# Fitting a nanobody to the helices of an acyl-CoA dehydrogenase

A helical surface poses an awkward chemical problem: greasy side chains sit a turn away from charged and polar ones, and a binder has to accommodate both. Here the surface belongs to an acyl-CoA dehydrogenase from Burkholderiales, possibly just one domain of it, and the binder is a nanobody. All structures and outcomes are model predictions, so experiments could tell a different story.

The target: MLLEVLTPIAKSWPSEWCLEANSLAIQVHGGYGYTRDFPVEQYWRDNRLNMIHEGTHGIQGLDLLGRKVVMDGGAGLKLLATTIHHTIARAGQAAGLAEHGAALAAALQRLGAATQAAWSTGEPEDALANATPYLQAFGHVVLAWTWLEVALAAQAAAGQPAAFVQGKLQACRYFFAFELPKIDAWLGVVASRSAVCRDMQEDWF

The starting nanobody: QVQLQESGGGLVQAGGSLRLSCAASGSLDSDDAFGWYRQAPGKQREFVAISSDRRIEYAGSVKGRFTISRDNAKNTVYLQMNSLEPEDTAVYYCNVLKFFSQYWGQGTQVTVSA

Predicted starting complex, target first:
Amino acid sequence: MLLEVLTPIAKSWPSEWCLEANSLAIQVHGGYGYTRDFPVEQYWRDNRLNMIHEGTHGIQGLDLLGRKVVMDGGAGLKLLATTIHHTIARAGQAAGLAEHGAALAAALQRLGAATQAAWSTGEPEDALANATPYLQAFGHVVLAWTWLEVALAAQAAAGQPAAFVQGKLQACRYFFAFELPKIDAWLGVVASRSAVCRDMQEDWF
Amino acid sequence: QVQLQESGGGLVQAGGSLRLSCAASGSLDSDDAFGWYRQAPGKQREFVAISSDRRIEYAGSVKGRFTISRDNAKNTVYLQMNSLEPEDTAVYYCNVLKFFSQYWGQGTQVTVSA
Repeated sequence: MLLEVLTPIAKSWPSEWCLEANSLAIQVHGGYGYTRDFPVEQYWRDNRLNMIHEGTHGIQGLDLLGRKVVMDGGAGLKLLATTIHHTIARAGQAAGLAEHGAALAAALQRLGAATQAAWSTGEPEDALANATPYLQAFGHVVLAWTWLEVALAAQAAAGQPAAFVQGKLQACRYFFAFELPKIDAWLGVVASRSAVCRDMQEDWF
Repeated sequence: QVQLQESGGGLVQAGGSLRLSCAASGSLDSDDAFGWYRQAPGKQREFVAISSDRRIEYAGSVKGRFTISRDNAKNTVYLQMNSLEPEDTAVYYCNVLKFFSQYWGQGTQVTVSA
């Protein structure tokens, strides 16, 4: 169930992530293997069939917002949301990470409000009008959660060099300061149910 | 749209017990997550407990003393607080997570006297 929610993000996001992540995630050292309960790297690897060559980000956004959000009464989204909130709770007890936890909670709230606004008319055409920015925002929330989990693991890692730990903490701070705020613009479009793209006529090209 | 109303706060002697209740109205599913937070005067709001289908977590400072529970038939969440200490004095807030949206109650005051 959780995998079904994350699959559209994993299929679409890695191509953009590789451009940004090379400057942030280069410092991966051997302390963070594939033994985590929810390993981000494993999801990227398992779903990283060349997303540049797959269908468009629009198709993945439509699958996420049109099907995965409503599938089984939103059970997959509820599981994701509660999993993220458990991470936020742990972050609230970790030195220097409580503010990231608070930012992630606020981002999750905004994502939920935009999801609800997109579906507020009950018409699929209105809800799906802005699926691409929705996928981008959703992906950023998931990546912020992933960075918070990495930061928590880095602080708990015994025997790791201080430079390794500080590198992970700094990458987390970077994502929360520079990348996570971008969701506000994307979710603004989603919540507006803008018809600009939907109303485009073929003969205007 | 979920409205939350806490009750059960009050004044108690150190070592005593209280049970907080949080009645929810509106549309709730049985697998929605519930939590408790608290805020002491001059301090930031802090996590106390969260309960979801798969797990319950407590803040380290309350673990073993506090118990979160829920009654799905009544749409009510509880926080049983035992072995209360003066440091537990705070306004306690109920929290419900429905999808990605968080809903908060207005809070109930708990005061633990020495």

Residues are numbered sequentially along each chain, without an antibody numbering scheme. At the outset, the binder's CDR1 loop offers aspartates to the target's Lys78, CDR2 gathers around the target's His86, and CDR3 lies against its His85 and a patch of leucines. Each variant is built on the best design so far, called the working design.

## CDR3 and CDR1 along the helices

Is p.Leu97Phe with p.Phe100Ile likely to harm binding?

Result: Yes, it is predicted to be very harmful. In the starting binder, Leu97 rests on the target's Ala81, Thr82 and His85, while Phe100 covers a hydrophobic patch including Leu77, Leu108 and Leu111. The variant cannot be placed reliably, so crowding at 97 and lost coverage at 100 remain guesses.

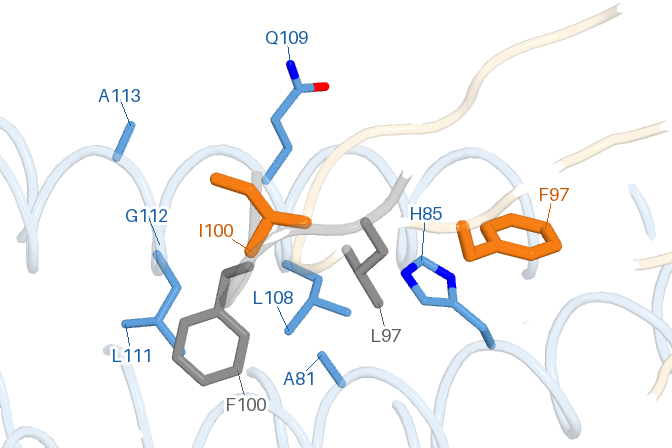
The p.Leu97Phe and p.Phe100Ile changes near target Ala81, His85 and Leu108, with old side chains gray, new ones orange and target residues blue. Each close-up shows one of several predicted models, with close polar atoms joined by dashes; the text follows the consensus of the predictions, so the two can differ.

How should p.Leu97Lys with p.Ser101Gly rank against the working design?

Result: About level in predicted binding. Lys97 keeps only the contact with target His85, and position 101 stays peripheral. Binder Asp31 and Asp32 lose their salt bridges to target Lys78, perhaps offset by new packing elsewhere. The starting design stays.

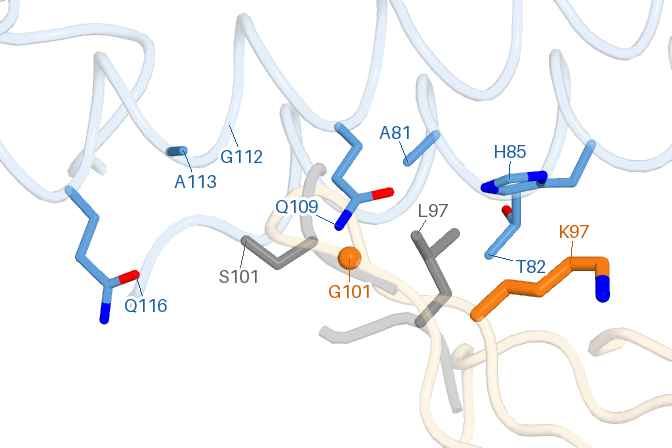
The p.Leu97Lys and p.Ser101Gly changes with target Thr82, His85, Gln109 and Gln116.

With p.Asp31Gly and p.Phe99Ser, would the complex be more or less stable?

Result: Less stable, the prediction says. The pair removes a carboxylate that meets target Lys78 and a ring that leans on target Leu77. Either loss could matter, and no trustworthy pose emerges to separate them.

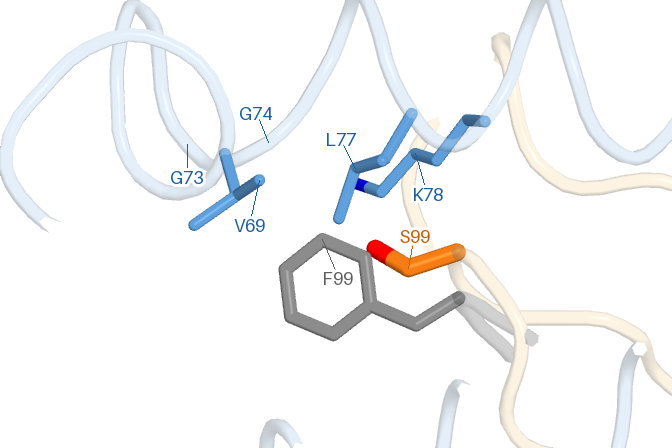
The p.Phe99Ser change beside target Leu77 and Lys78.

## CDR2 around the target's His86

Would p.Arg55Tyr make binding weaker or stronger?

Result: Much weaker, most likely. Binder Arg55 both lies against target His86 and hydrogen-bonds to it. A rigid tyrosine may be unable to copy that flexible reach, though the variant gives no dependable structure to check.

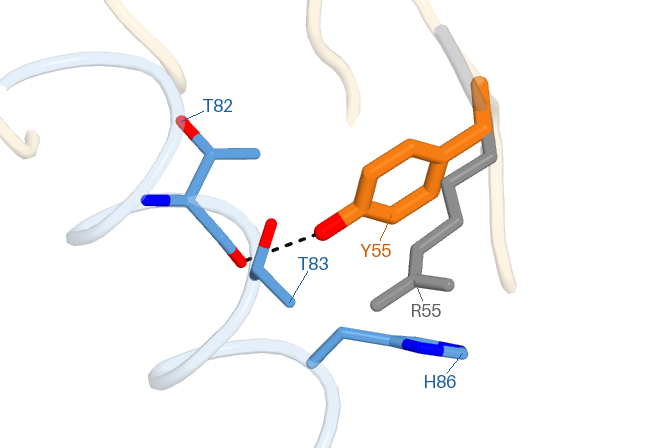
The p.Arg55Tyr change near target Thr82, Thr83 and His86.

Would the p.Glu57Asp variant bind less well?

Result: No, it is expected to bind better, and it becomes the working design. Asp57 keeps glutamate's hydrogen bond to target His86 while giving up the packing against it. The shorter side chain plausibly makes that bond at a smaller cost in flexibility.

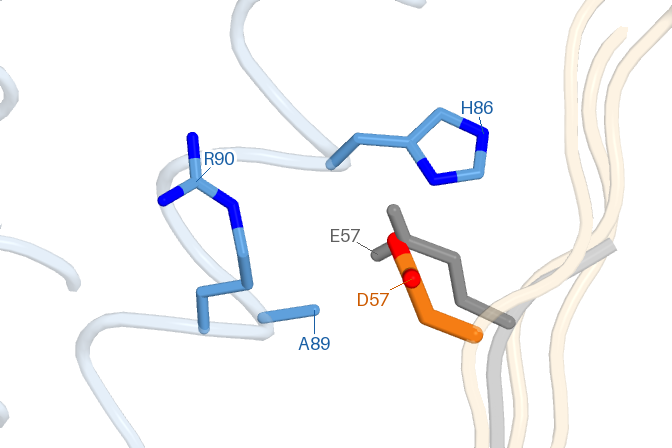
The p.Glu57Asp change with target His86, Ala89 and Arg90.

## CDR3, the leucine patch and the rim

What does p.Ala59Thr with p.Phe100Ile do to recognition of the target?

Result: Predicted recognition suffers. Position 59 only grazes target Gln93 either way, although the backbone hydrogen bond to that residue shifts from binder Gly60 to Tyr58. Ile100 still touches target Leu77 and Gly112 but loses Ala81, Leu108, Leu111 and Phe138. The short, branched side chain is a likely culprit, though it is never tested alone.

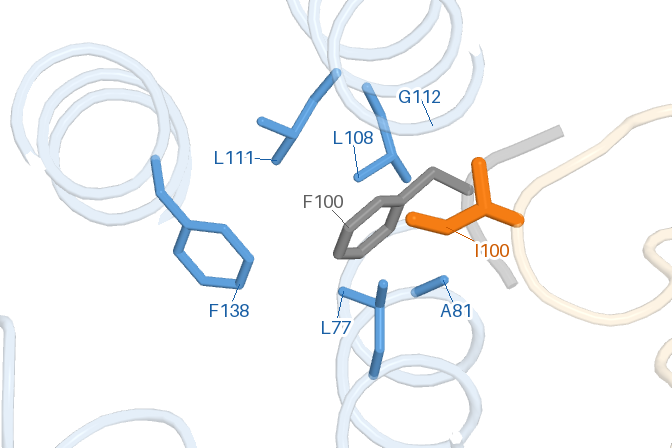
The p.Phe100Ile change among target Leu77, Leu108, Leu111 and Phe138.

Is p.Leu97Gly with p.Gln102Glu likely to harm binding?

Result: No, it is likely beneficial, and both changes are carried forward. Both positions go from packing on target His85 to merely brushing it. Meanwhile, binder Ala33 settles onto His85, and Asp31 gains a backbone hydrogen bond to target Thr82. Removing the leucine may let CDR1 move closer, but the pair shares the credit.

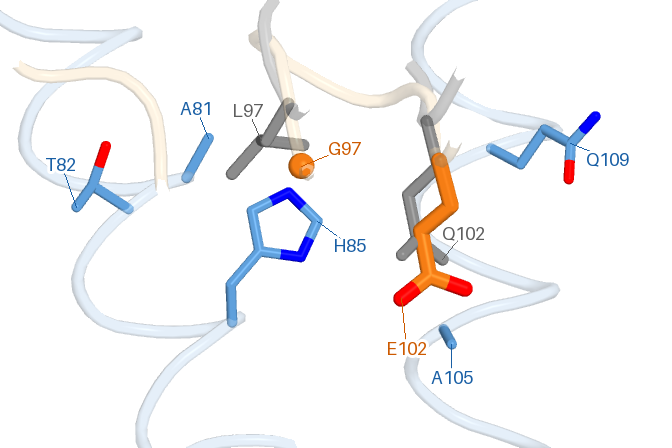
The p.Leu97Gly and p.Gln102Glu changes near target Thr82, His85 and Ala105.

Where should p.Phe100Met with p.Ser101Asn rank?

Result: Above the working design in predicted binding, so it takes over. Met100 gives up target Ala81 but retains Leu77, Leu108, Leu111, Gly112 and a backbone-to-backbone hydrogen bond with Gln109. Asn101 only skims the surface. Flexible methionine may mould itself to the patch, although the contacts show no obvious source of gain.

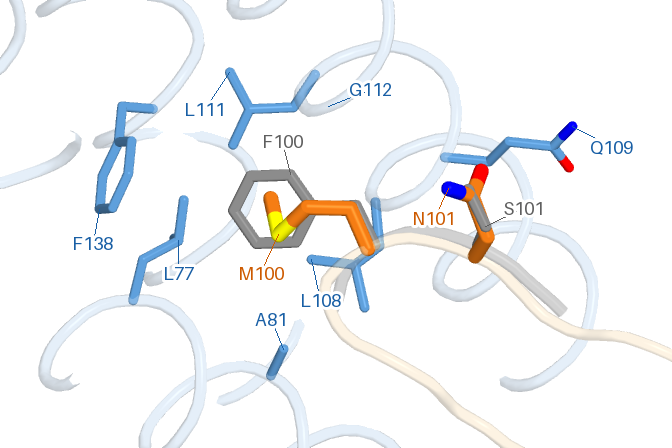
The p.Phe100Met and p.Ser101Asn changes with target Leu77, Leu108, Gln109 and Leu111.

## The helix bearing Thr82, His85 and His86

With p.Ser51Leu and p.Ser52His, would the complex be more or less stable?

Result: Far less stable, as modelled. Binder Ser52 nestles against target His86 and hydrogen-bonds to it, whereas His52 rests on Thr82, and Leu51 finds no lasting partner. Binder Ile50 also loses target His85, and Gly60 its bond to Gln93, suggesting that the added bulk displaces CDR2.

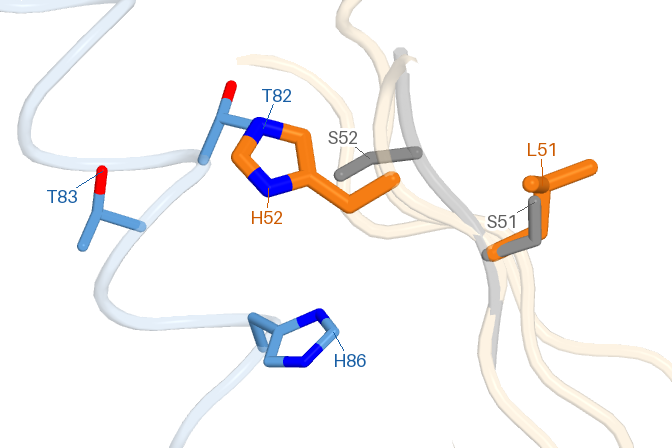
The p.Ser51Leu and p.Ser52His changes near target Thr82 and His86, with the old binder laid onto the new pose.

Would p.Gly97Leu with p.Lys98Asn make binding weaker or stronger?

Result: Much weaker, by prediction. Leu97 packs on target His85, and Asn98 removes a positive charge from beside target Lys78, both attractive on paper. Yet backbone hydrogen bonds from binder Phe99 to His85 and from Met100 to target Gln109 disappear. One or both changes seem to push CDR3 out of position.

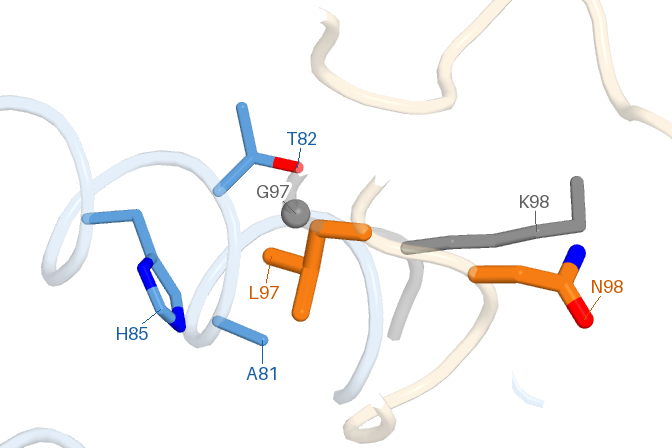
The p.Gly97Leu and p.Lys98Asn changes near target Ala81, Thr82 and His85.

Would the p.Ala33Ile variant bind less well?

Result: Yes, it is expected to bind far less well. The methyl group of binder Ala33 sits directly on target His85. Isoleucine probably overfills that space, though the complex is too uncertain to show a clash.

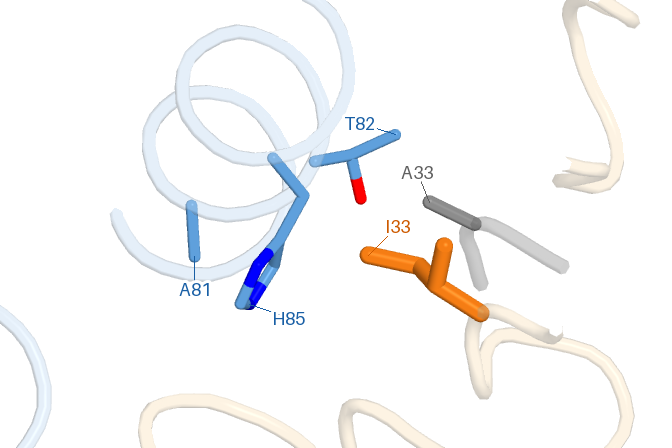
The p.Ala33Ile change facing target Ala81, Thr82 and His85.

How does p.Arg54Trp with p.Glu102Gln affect recognition?

Result: Predicted recognition improves, and this becomes the working design. Binder Arg54 hardly reaches target Leu79, while Trp54 spreads across Leu79, Thr82, Thr83 and His86. Position 102, back to its original glutamine, makes only glancing contacts. The broad indole ring is the likelier contributor, although the changes arrive together.

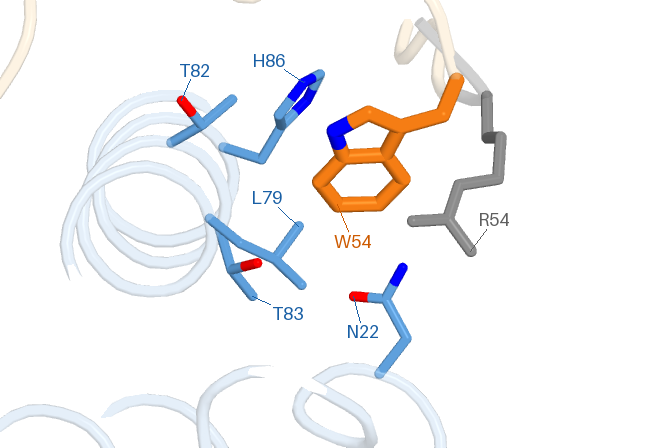
The p.Arg54Trp change over target Leu79, Thr82, Thr83 and His86.

## Between the target's Leu77 and Gln93

Is p.Tyr58Trp with p.Phe99Leu likely to harm binding?

Result: No, it is likely neutral, so the working design stays. Leu99 reproduces phenylalanine's packing on target Leu77 and Lys78 and its backbone hydrogen bond to His85, suggesting that a ring is optional here. Position 58 goes from a faint touch on target Gln93 to a backbone hydrogen bond, with no net benefit.

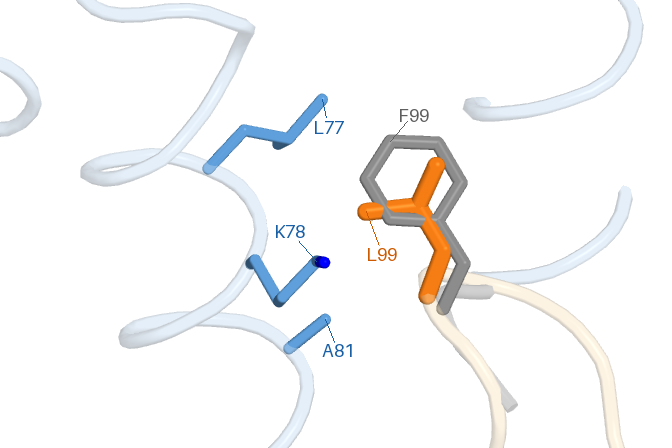
The p.Phe99Leu change beside target Leu77, Lys78 and Ala81.

How should p.Tyr58Trp with p.Gly97Ala rank?

Result: Level with the working design in predicted binding, and it is not adopted. This time Trp58 just grazes target Gln93. Ala97 adds packing on target His85, while binder Asp31 loses its backbone bond to Thr82, possibly an even trade.

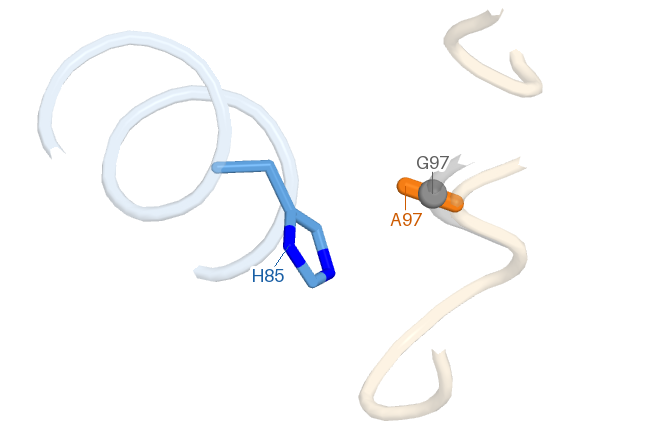
The p.Gly97Ala change next to target His85.

With p.Ile50Tyr, would the complex be more or less stable?

Result: Much less stable, according to the prediction. Binder Ile50 fits against target His85, His86 and Ala89, in the middle of the site. Tyrosine's long ring may simply have no room, but there is no convincing pose to confirm it.

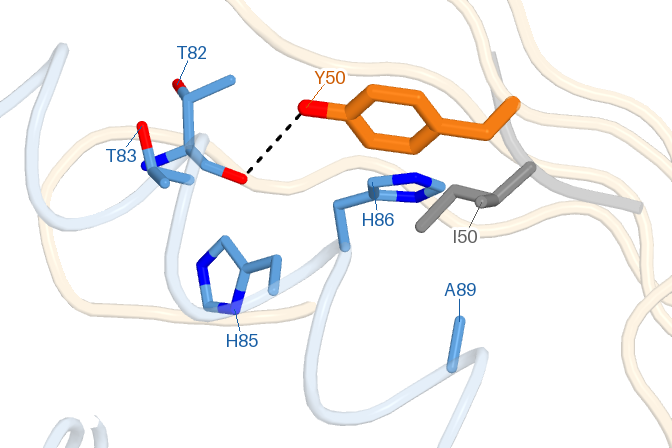
The p.Ile50Tyr change facing target His85, His86 and Ala89.

Would p.Asp31Phe with p.Gly97Ala make binding weaker or stronger?

Result: Probably neither, and the working design stays. Phe31 makes no lasting contact, giving up the backbone bond to target Thr82, and binder Met100 loses its bond to Gln109. New packing of Ala97 on target His85 and of Asp32 on target Lys78 may compensate.

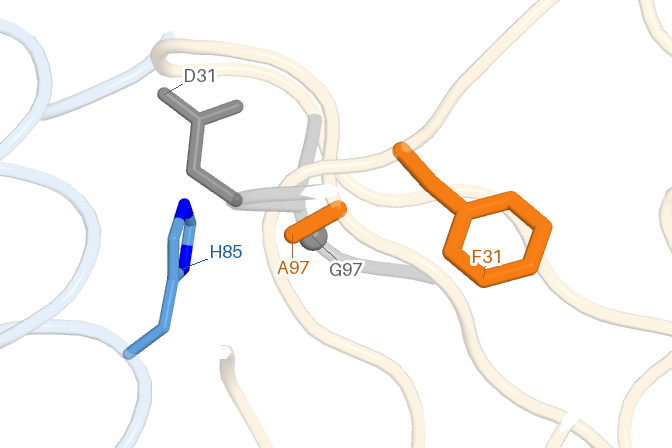
The p.Asp31Phe and p.Gly97Ala changes with target His85, the old binder laid onto the new pose.

## What this surface asks of a binder

The best design carries p.Arg54Trp, p.Glu57Asp, p.Leu97Gly, p.Phe100Met and p.Ser101Asn. Its interface is modelled with confidence, and its predicted binding is far better than at the start.

Its sequence: QVQLQESGGGLVQAGGSLRLSCAASGSLDSDDAFGWYRQAPGKQREFVAISSDWRIDYAGSVKGRFTISRDNAKNTVYLQMNSLEPEDTAVYYCNVGKFMNQYWGQGTQVTVSA

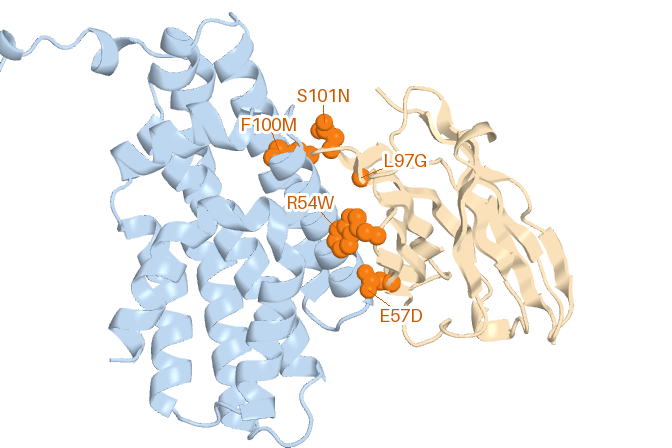
The final complex, with the target pale blue, the binder pale orange and side chains that differ from the start as orange spheres.

The predictions favor a close fit around the target's two histidines. His85 is met by binder Ala33 and Ile50, with glycine or alanine nearby at 97. His86 is surrounded by small hydrogen-bonding Ser52 and Asp57, flexible Arg55 and broad Trp54. Framework residues Tyr37, Phe47 and Gly60, never varied, cover the target from Ala89 to Gln93.

At the target's leucines, the predictions favor hydrophobic side chains: phenylalanine or leucine at 99, and one with reach, such as methionine, at 100. The best design also keeps CDR3's backbone bonds to target His85 and Gln109, while positions 31 and 58 appear tolerant.

The changes to avoid, on these predictions, are isoleucine at 33 and tyrosine at 50 or 55. Extra bulk at 51 and 52, a large hydrophobic residue at 97, serine at 99 and isoleucine at 100 also look risky, though each is tried only alongside another change.